Scientist: The target is a RanBP2-type domain-containing protein from Fusarium: MPLMERTTTVRDDHTHWKCVRPERNGGFCNTTMNMWENQCRKCAAIREPRFAFAMTREGHKLGVLGSVDIDNVEMWHYELET

The starting nanobody, numbered sequentially along its chain, is: EVQLLESGGGLVQPGGSLRLSCAASGFTIIDYEMSWVRQAPGKGPEWVSGISSGDRATYYADSVKGRFTISRDNSKNTLYLQMNSLRAEDTAVYYCARVNMSGSDTYVDYRGQGTLVTVSS

All structures and binding effects discussed here are computed predictions, not measurements.

What does D55→E + G103→N do to the binder?

Colleague: It is predicted to impair binding, so the starting design remains the parent sequence. In CDR2, D55 forms a salt bridge with target R50 that E55 loses despite keeping the charge, suggesting that side-chain length matters. In CDR3, G103 brushes target F53 and K61, while N103 makes no lasting contact.

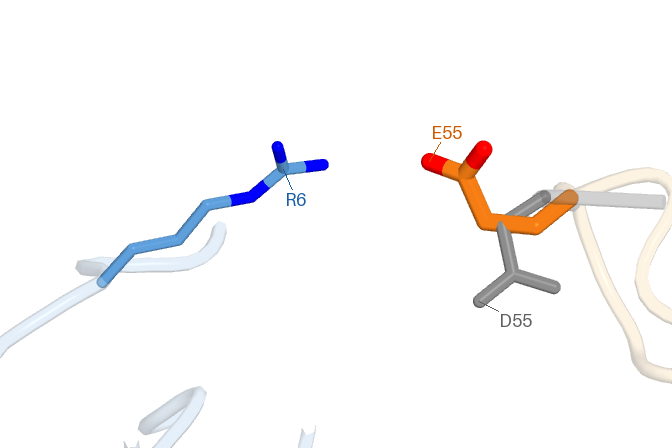
D55→E near target R6, with the old binder laid onto the new pose, the old side chain gray, the new one orange and target residues blue. These views use one predicted model apiece and draw its polar contacts as dashes; only those that persist from model to model count as bonds in the text.

Scientist: How about E33→L + G103→Y?

Colleague: That candidate is a far poorer predicted binder. E33 in CDR1 has no steady partner in the parent, and G103 only grazes the target. The variant cannot be placed reliably, so crowding by the tyrosine ring is just a possibility.

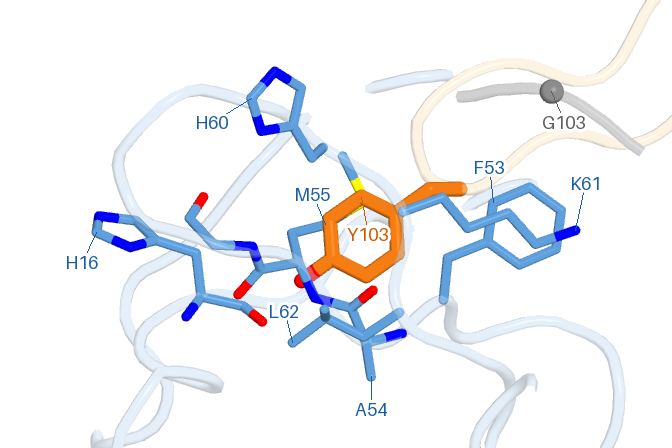
G103→Y laid onto the parent's pose, among target residues including F53, M55 and K61.

Scientist: What happens with D55→G + N100→D + T106→V?

Colleague: It is predicted to bind more tightly and becomes the parent sequence. In CDR3, V106 keeps threonine's packing against target V20 and F28 and its backbone hydrogen bond to N30, and also reaches target F53. Replacing a hydroxyl with a methyl plausibly suits this nonpolar patch. G55 gives up the salt bridge to target R50, though binder Y59 now rests against that arginine. Position 100 has no steady contact before or after, and no substitution can be credited alone.

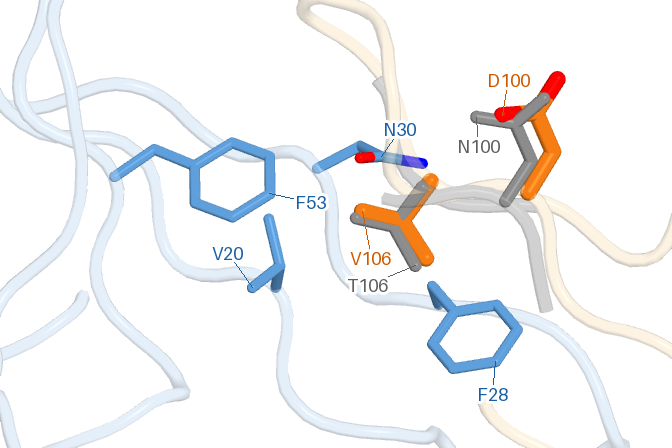
T106→V and N100→D, with target V20, F28, N30 and F53.

Scientist: And S104→N + V106→T?

Colleague: This comes out behind in the prediction. In CDR3, N104 keeps the backbone hydrogen bond to target K18 and adds hydrogen bonds to the backbone of target G59 and K61. However, T106 loses target F53, and binder Y59 leaves target R50. The added polar contacts may not repay the lost packing.

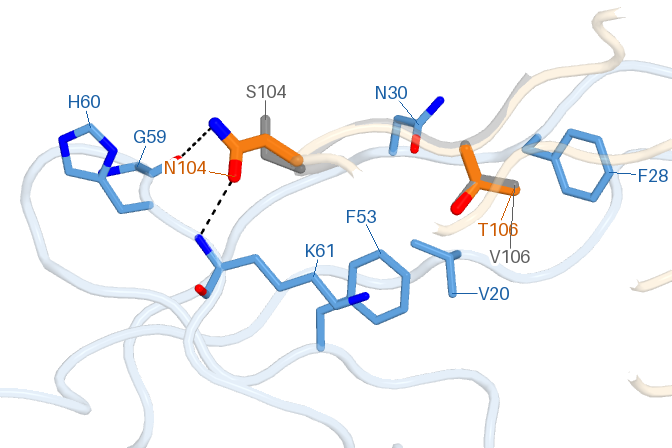
S104→N and V106→T, with target residues including F28, F53, G59 and K61.

Scientist: At the same positions, what about S104→V + V106→F?

Colleague: Binding is predicted to be much weaker. The parent's S104 bonds through its backbone to target K18, and V106 nestles against target V20, F28 and F53. Phenylalanine may be too large there, but no dependable complex emerges to show it.

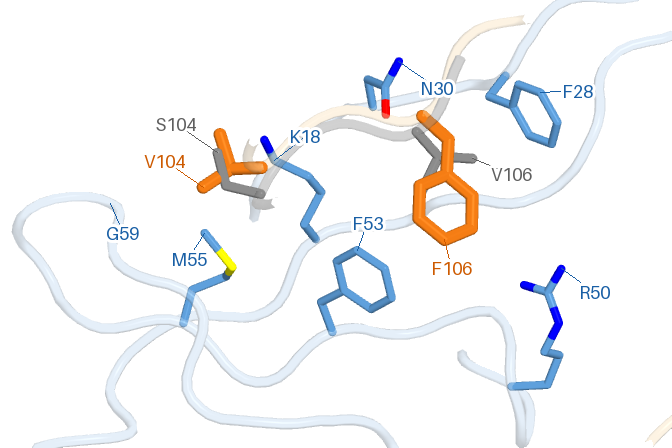
V106→F and S104→V, with target residues including K18, F28 and F53.

Scientist: How does G103→A + S104→G + V106→I fare?

Colleague: It falls far behind in the prediction, with no trustworthy placement. The parent uses this CDR3 stretch for backbone hydrogen bonds to target K18 and N30. Shifting the glycine changes where the loop bends easily, and isoleucine adds bulk at 106. Either could disturb the fit.

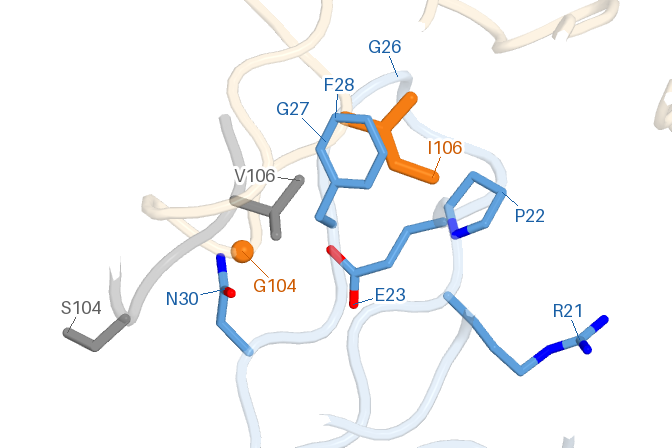
V106→I and S104→G laid onto the parent's pose, with target residues including P22, F28 and N30.

Scientist: What comes of V106→L + V108→Y?

Colleague: The pair is predicted to diminish binding greatly. In the parent, V106 lies against target V20, F28 and F53, while V108, also in CDR3, skims target G26 and F28. Enlarging both may overcrowd that surface, although the variant's contacts are too uncertain to read.

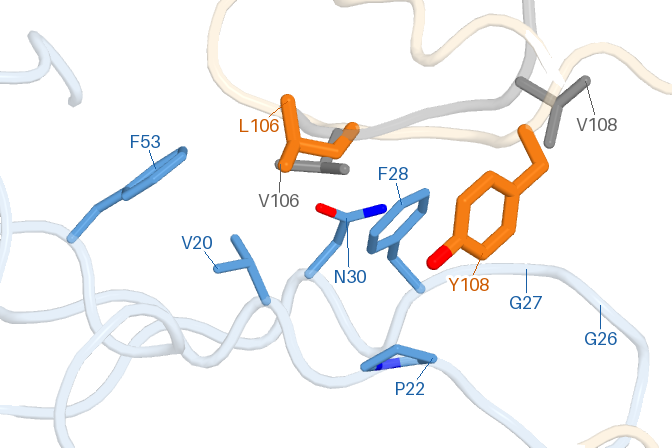
V106→L and V108→Y, with target residues including V20, G26, F28 and F53.

Scientist: And V99→F + M101→D + V106→N?

Colleague: That makes a much poorer predicted binder, with no reliable arrangement on the target. The original CDR3 residues all make nonpolar contacts: V99 with target F28, M101 with target F53 as well as R50, and V106 with the patch around target V20. Aspartate and asparagine are costly to remove from water, so they probably suit this surface badly. The larger F99 could also interfere.

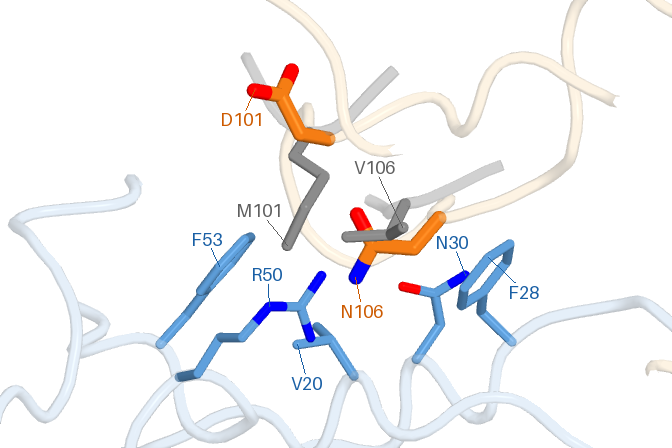
V106→N and M101→D laid onto the parent's pose, with target V20, F28, N30, R50 and F53.

Scientist: What does E33→F + V106→A do?

Colleague: It is predicted to improve binding, and both substitutions enter the parent sequence. E33, which by now forms a salt bridge with target R50, gives way to a ring that packs against target F51. A106 keeps target V20, F28 and the backbone bond to N30 but loses F53, and binder Y59 loses target R50. The new aromatic contact may outweigh those losses, or alanine may let the loop settle more easily.

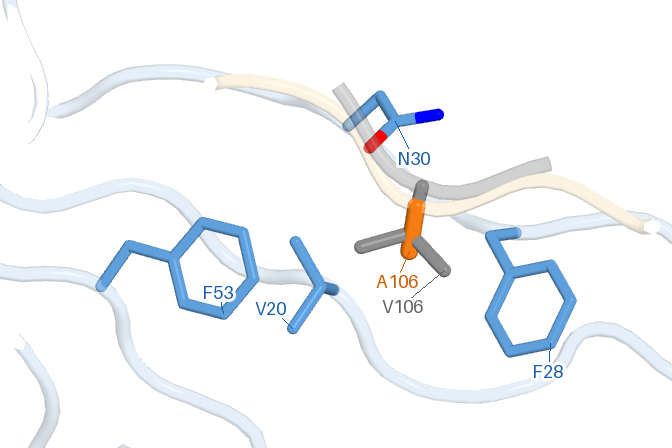
V106→A, with target V20, F28, N30 and F53.

Scientist: How about A57→Q + Y59→M + G103→E?

Colleague: This candidate is predicted to bind more weakly. In CDR2, Q57 trades alanine's packing against target R50 for a hydrogen bond to the backbone of target P49. M59 retains tyrosine's contact with target F51 and adds P22. In this parent G103 makes a backbone hydrogen bond to target K61, whereas E103 only brushes K61 and F53. The new contacts seem not to cover the losses.

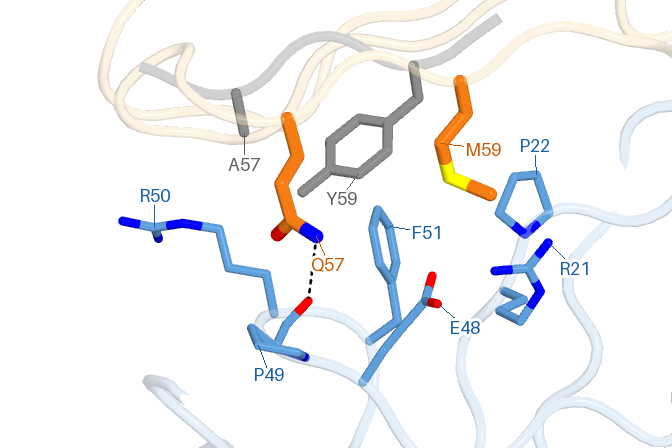
Y59→M and A57→Q, with target residues including P22, P49, R50 and F51.

Scientist: What about S102→E + S104→W + Y107→V?

Colleague: These CDR3 substitutions are predicted to impair binding severely. The parent's S102 and Y107 lightly touch target K61 and F28, respectively, and S104 bonds through its backbone to target K18. Tryptophan might displace that backbone, but without a credible complex the cause stays open.

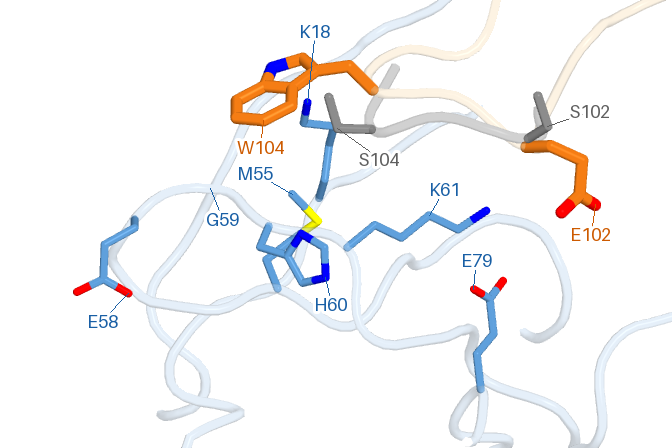
S104→W and S102→E, with target residues including K18, M55, K61 and E79.

Scientist: And G55→D + S102→Y?

Colleague: It comes out ahead in the prediction and is the new parent sequence. Where glycine has no steady partner, D55 packs against target R50 and restores the salt bridge. Y102 exchanges serine's glancing contact with target K61 for packing against target P2, and aromatic rings often pair well with proline. Binder M101 also gains target F28. Either substitution, or both, could be responsible.

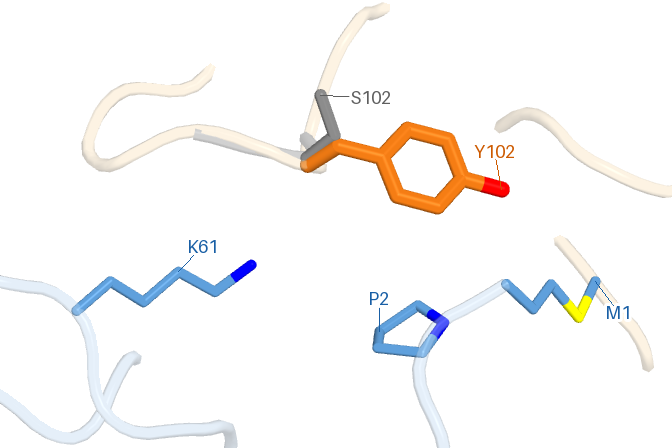
S102→Y, with target M1, P2 and K61.

Scientist: What follows from D55→G + A106→V?

Colleague: The result is a poorer predicted binder. V106 regains target F53, and binder Y102 adds a backbone hydrogen bond to target K61, but G55 loses its hold on target R50 and binder M101 leaves target F28. G55 and V106 both belong to an earlier favored candidate, so a group's success need not make each member the best choice.

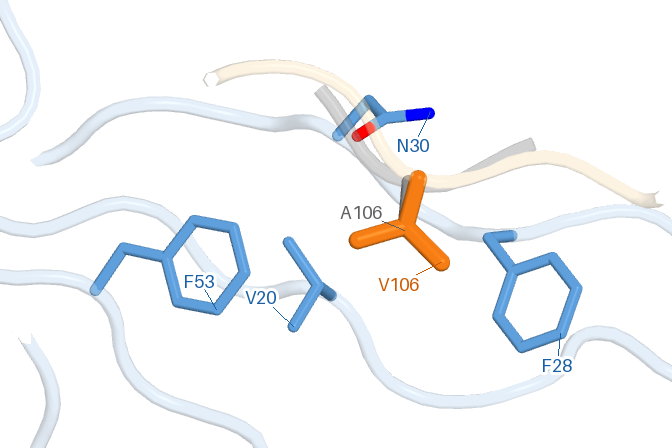
A106→V, with target V20, F28, N30 and F53.

Scientist: How does D55→I + D105→P do?

Colleague: It is predicted to bind far more weakly, and its position on the target is unresolved. D55 pairs with target R50, while D105 in CDR3 forms a salt bridge with target K18 and packs against N30. Both charges disappear, and proline may also distort the loop.

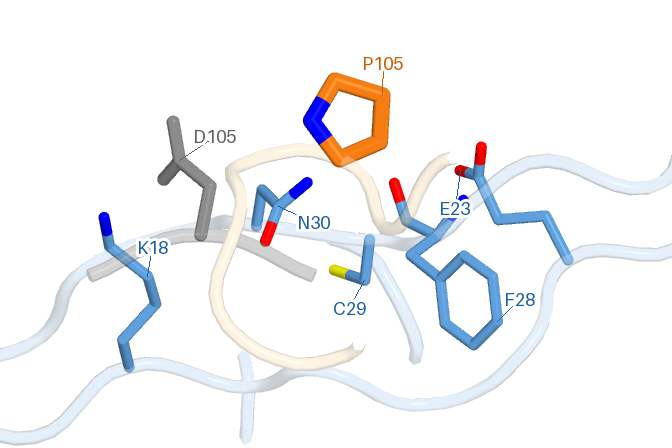
D105→P laid onto the parent's pose, with target residues including K18, F28 and N30.

Scientist: What about G103→Y + S104→D?

Colleague: That comes out far behind in the prediction. Y103 grazes target F53 and K61 as glycine does, and D104 keeps serine's backbone bond to target K18. Binder M101 loses its packing against target F51, but the contacts do little to explain so large a drop.

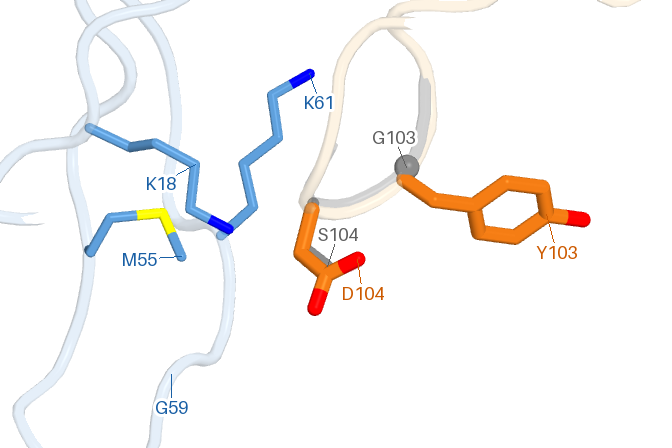
S104→D and G103→Y, with target K18, M55, G59 and K61.

Scientist: And D31→W + D105→T?

Colleague: Together they are predicted to diminish binding sharply, leaving no dependable geometry. D31 in CDR1 rests against target M1, where tryptophan would need much more room. Threonine cannot replace the salt bridge from D105 to target K18, which may well contribute.

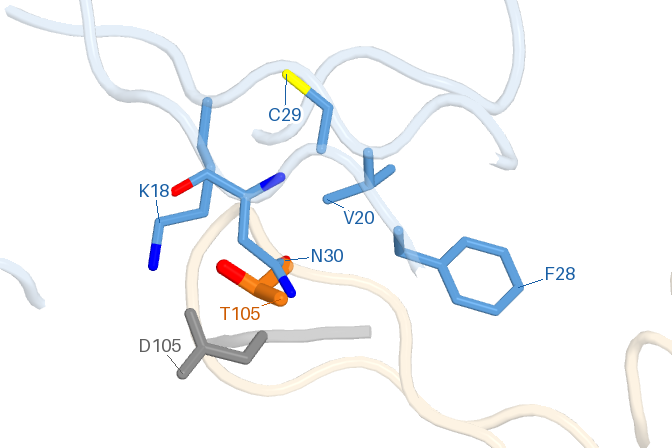
D105→T laid onto the parent's pose, with target residues including K18, V20 and N30.

Scientist: How does Y59→D + Y102→Q compare?

Colleague: It is predicted to impair binding. D59 gives up tyrosine's packing against target F51 and forms a salt bridge with target R21, but also sits near the like charge of target E48. Q102 loses the ring's contact with target P2 and only skims target K61 and E79. The new charge pair probably cannot make up for that repulsion and the lost aromatic packing.

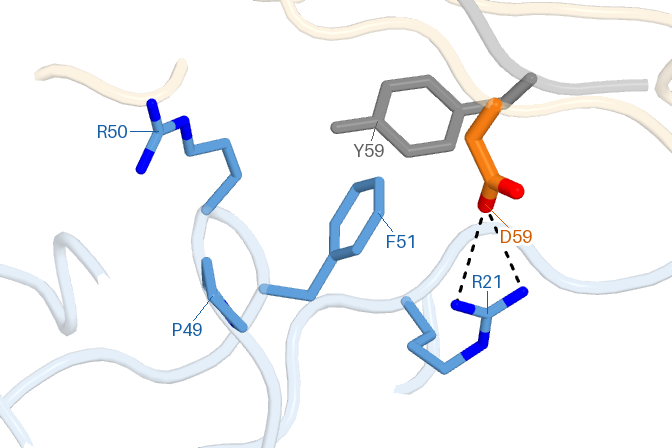
Y59→D, with target R21, P49, R50 and F51.

Scientist: What happens with Y59→S + D105→S?

Colleague: This is a much poorer predicted binder, with uncertain placement. The serines remove the ring that meets target F51 and the charge that pairs with target K18. Every replacement of D105 accompanies a large predicted loss, which points to that salt bridge, though each comes with another substitution.

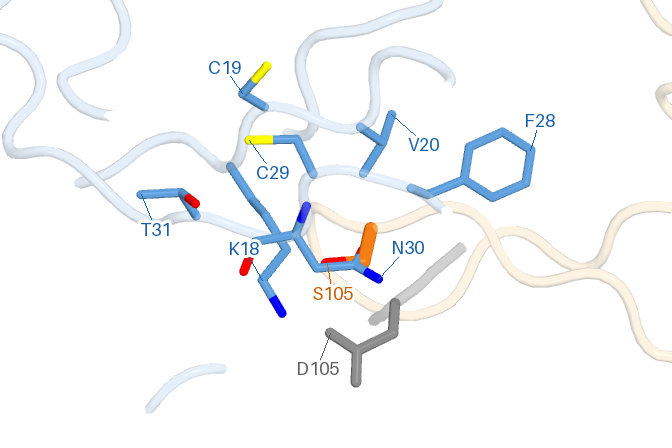
D105→S laid onto the parent's pose, with target residues including K18, V20, F28 and N30.

Scientist: And F33→Y + V99→T?

Colleague: That candidate is predicted to bind more weakly. Y33 keeps phenylalanine's packing against target F51 and adds target F28, while T99 meets F28 as valine does. The contacts alone do not explain the decline, but each substitution brings a hydroxyl to a nonpolar surface, which may be unfavorable.

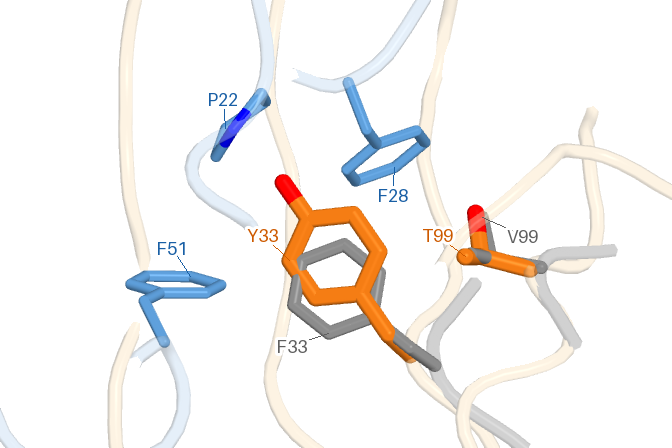
F33→Y and V99→T, with target P22, F28 and F51.

Scientist: Which design is best overall?

Colleague: The parent sequence that emerges from G55→D + S102→Y. Relative to the start it carries E33→F + N100→D + S102→Y + T106→A, with D55 back in place. It is predicted to bind far more tightly than the start, with a confidently modelled interface. Its sequence is: EVQLLESGGGLVQPGGSLRLSCAASGFTIIDYFMSWVRQAPGKGPEWVSGISSGDRATYYADSVKGRFTISRDNSKNTLYLQMNSLRAEDTAVYYCARVDMYGSDAYVDYRGQGTLVTVSS

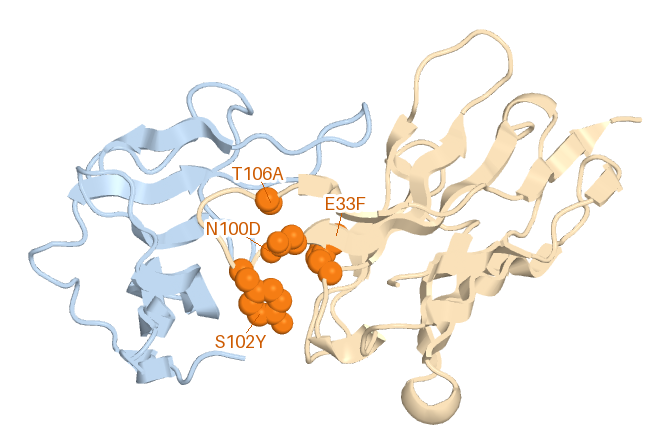
The whole final complex, with the target pale blue, the binder pale orange and the side chains that differ from the start as orange spheres.

Scientist: What does this target want from a binder?

Colleague: The predictions favor nonpolar cover for target V20, F28, F51 and F53. Binder V99, M101 and a small residue at 106 supply it from CDR3, and the rings of F33 and Y59 meet target F51. Around that core, binder Y102 packs against target P2, while framework W47 packs against target P22 and shares a backbone hydrogen bond with target R24. The predictions also favor two aspartates, D55 for target R50 and D105 for target K18, and keeping G103 and S104 in the stretch of CDR3 whose backbone bonds to target K18, N30 and K61.

They disfavor losing the charge at 105, replacing G103 or S104, going larger than valine at 106, and putting polar side chains in place of Y59, V99 or M101. Because every candidate combines substitutions, these preferences for single positions remain inferences.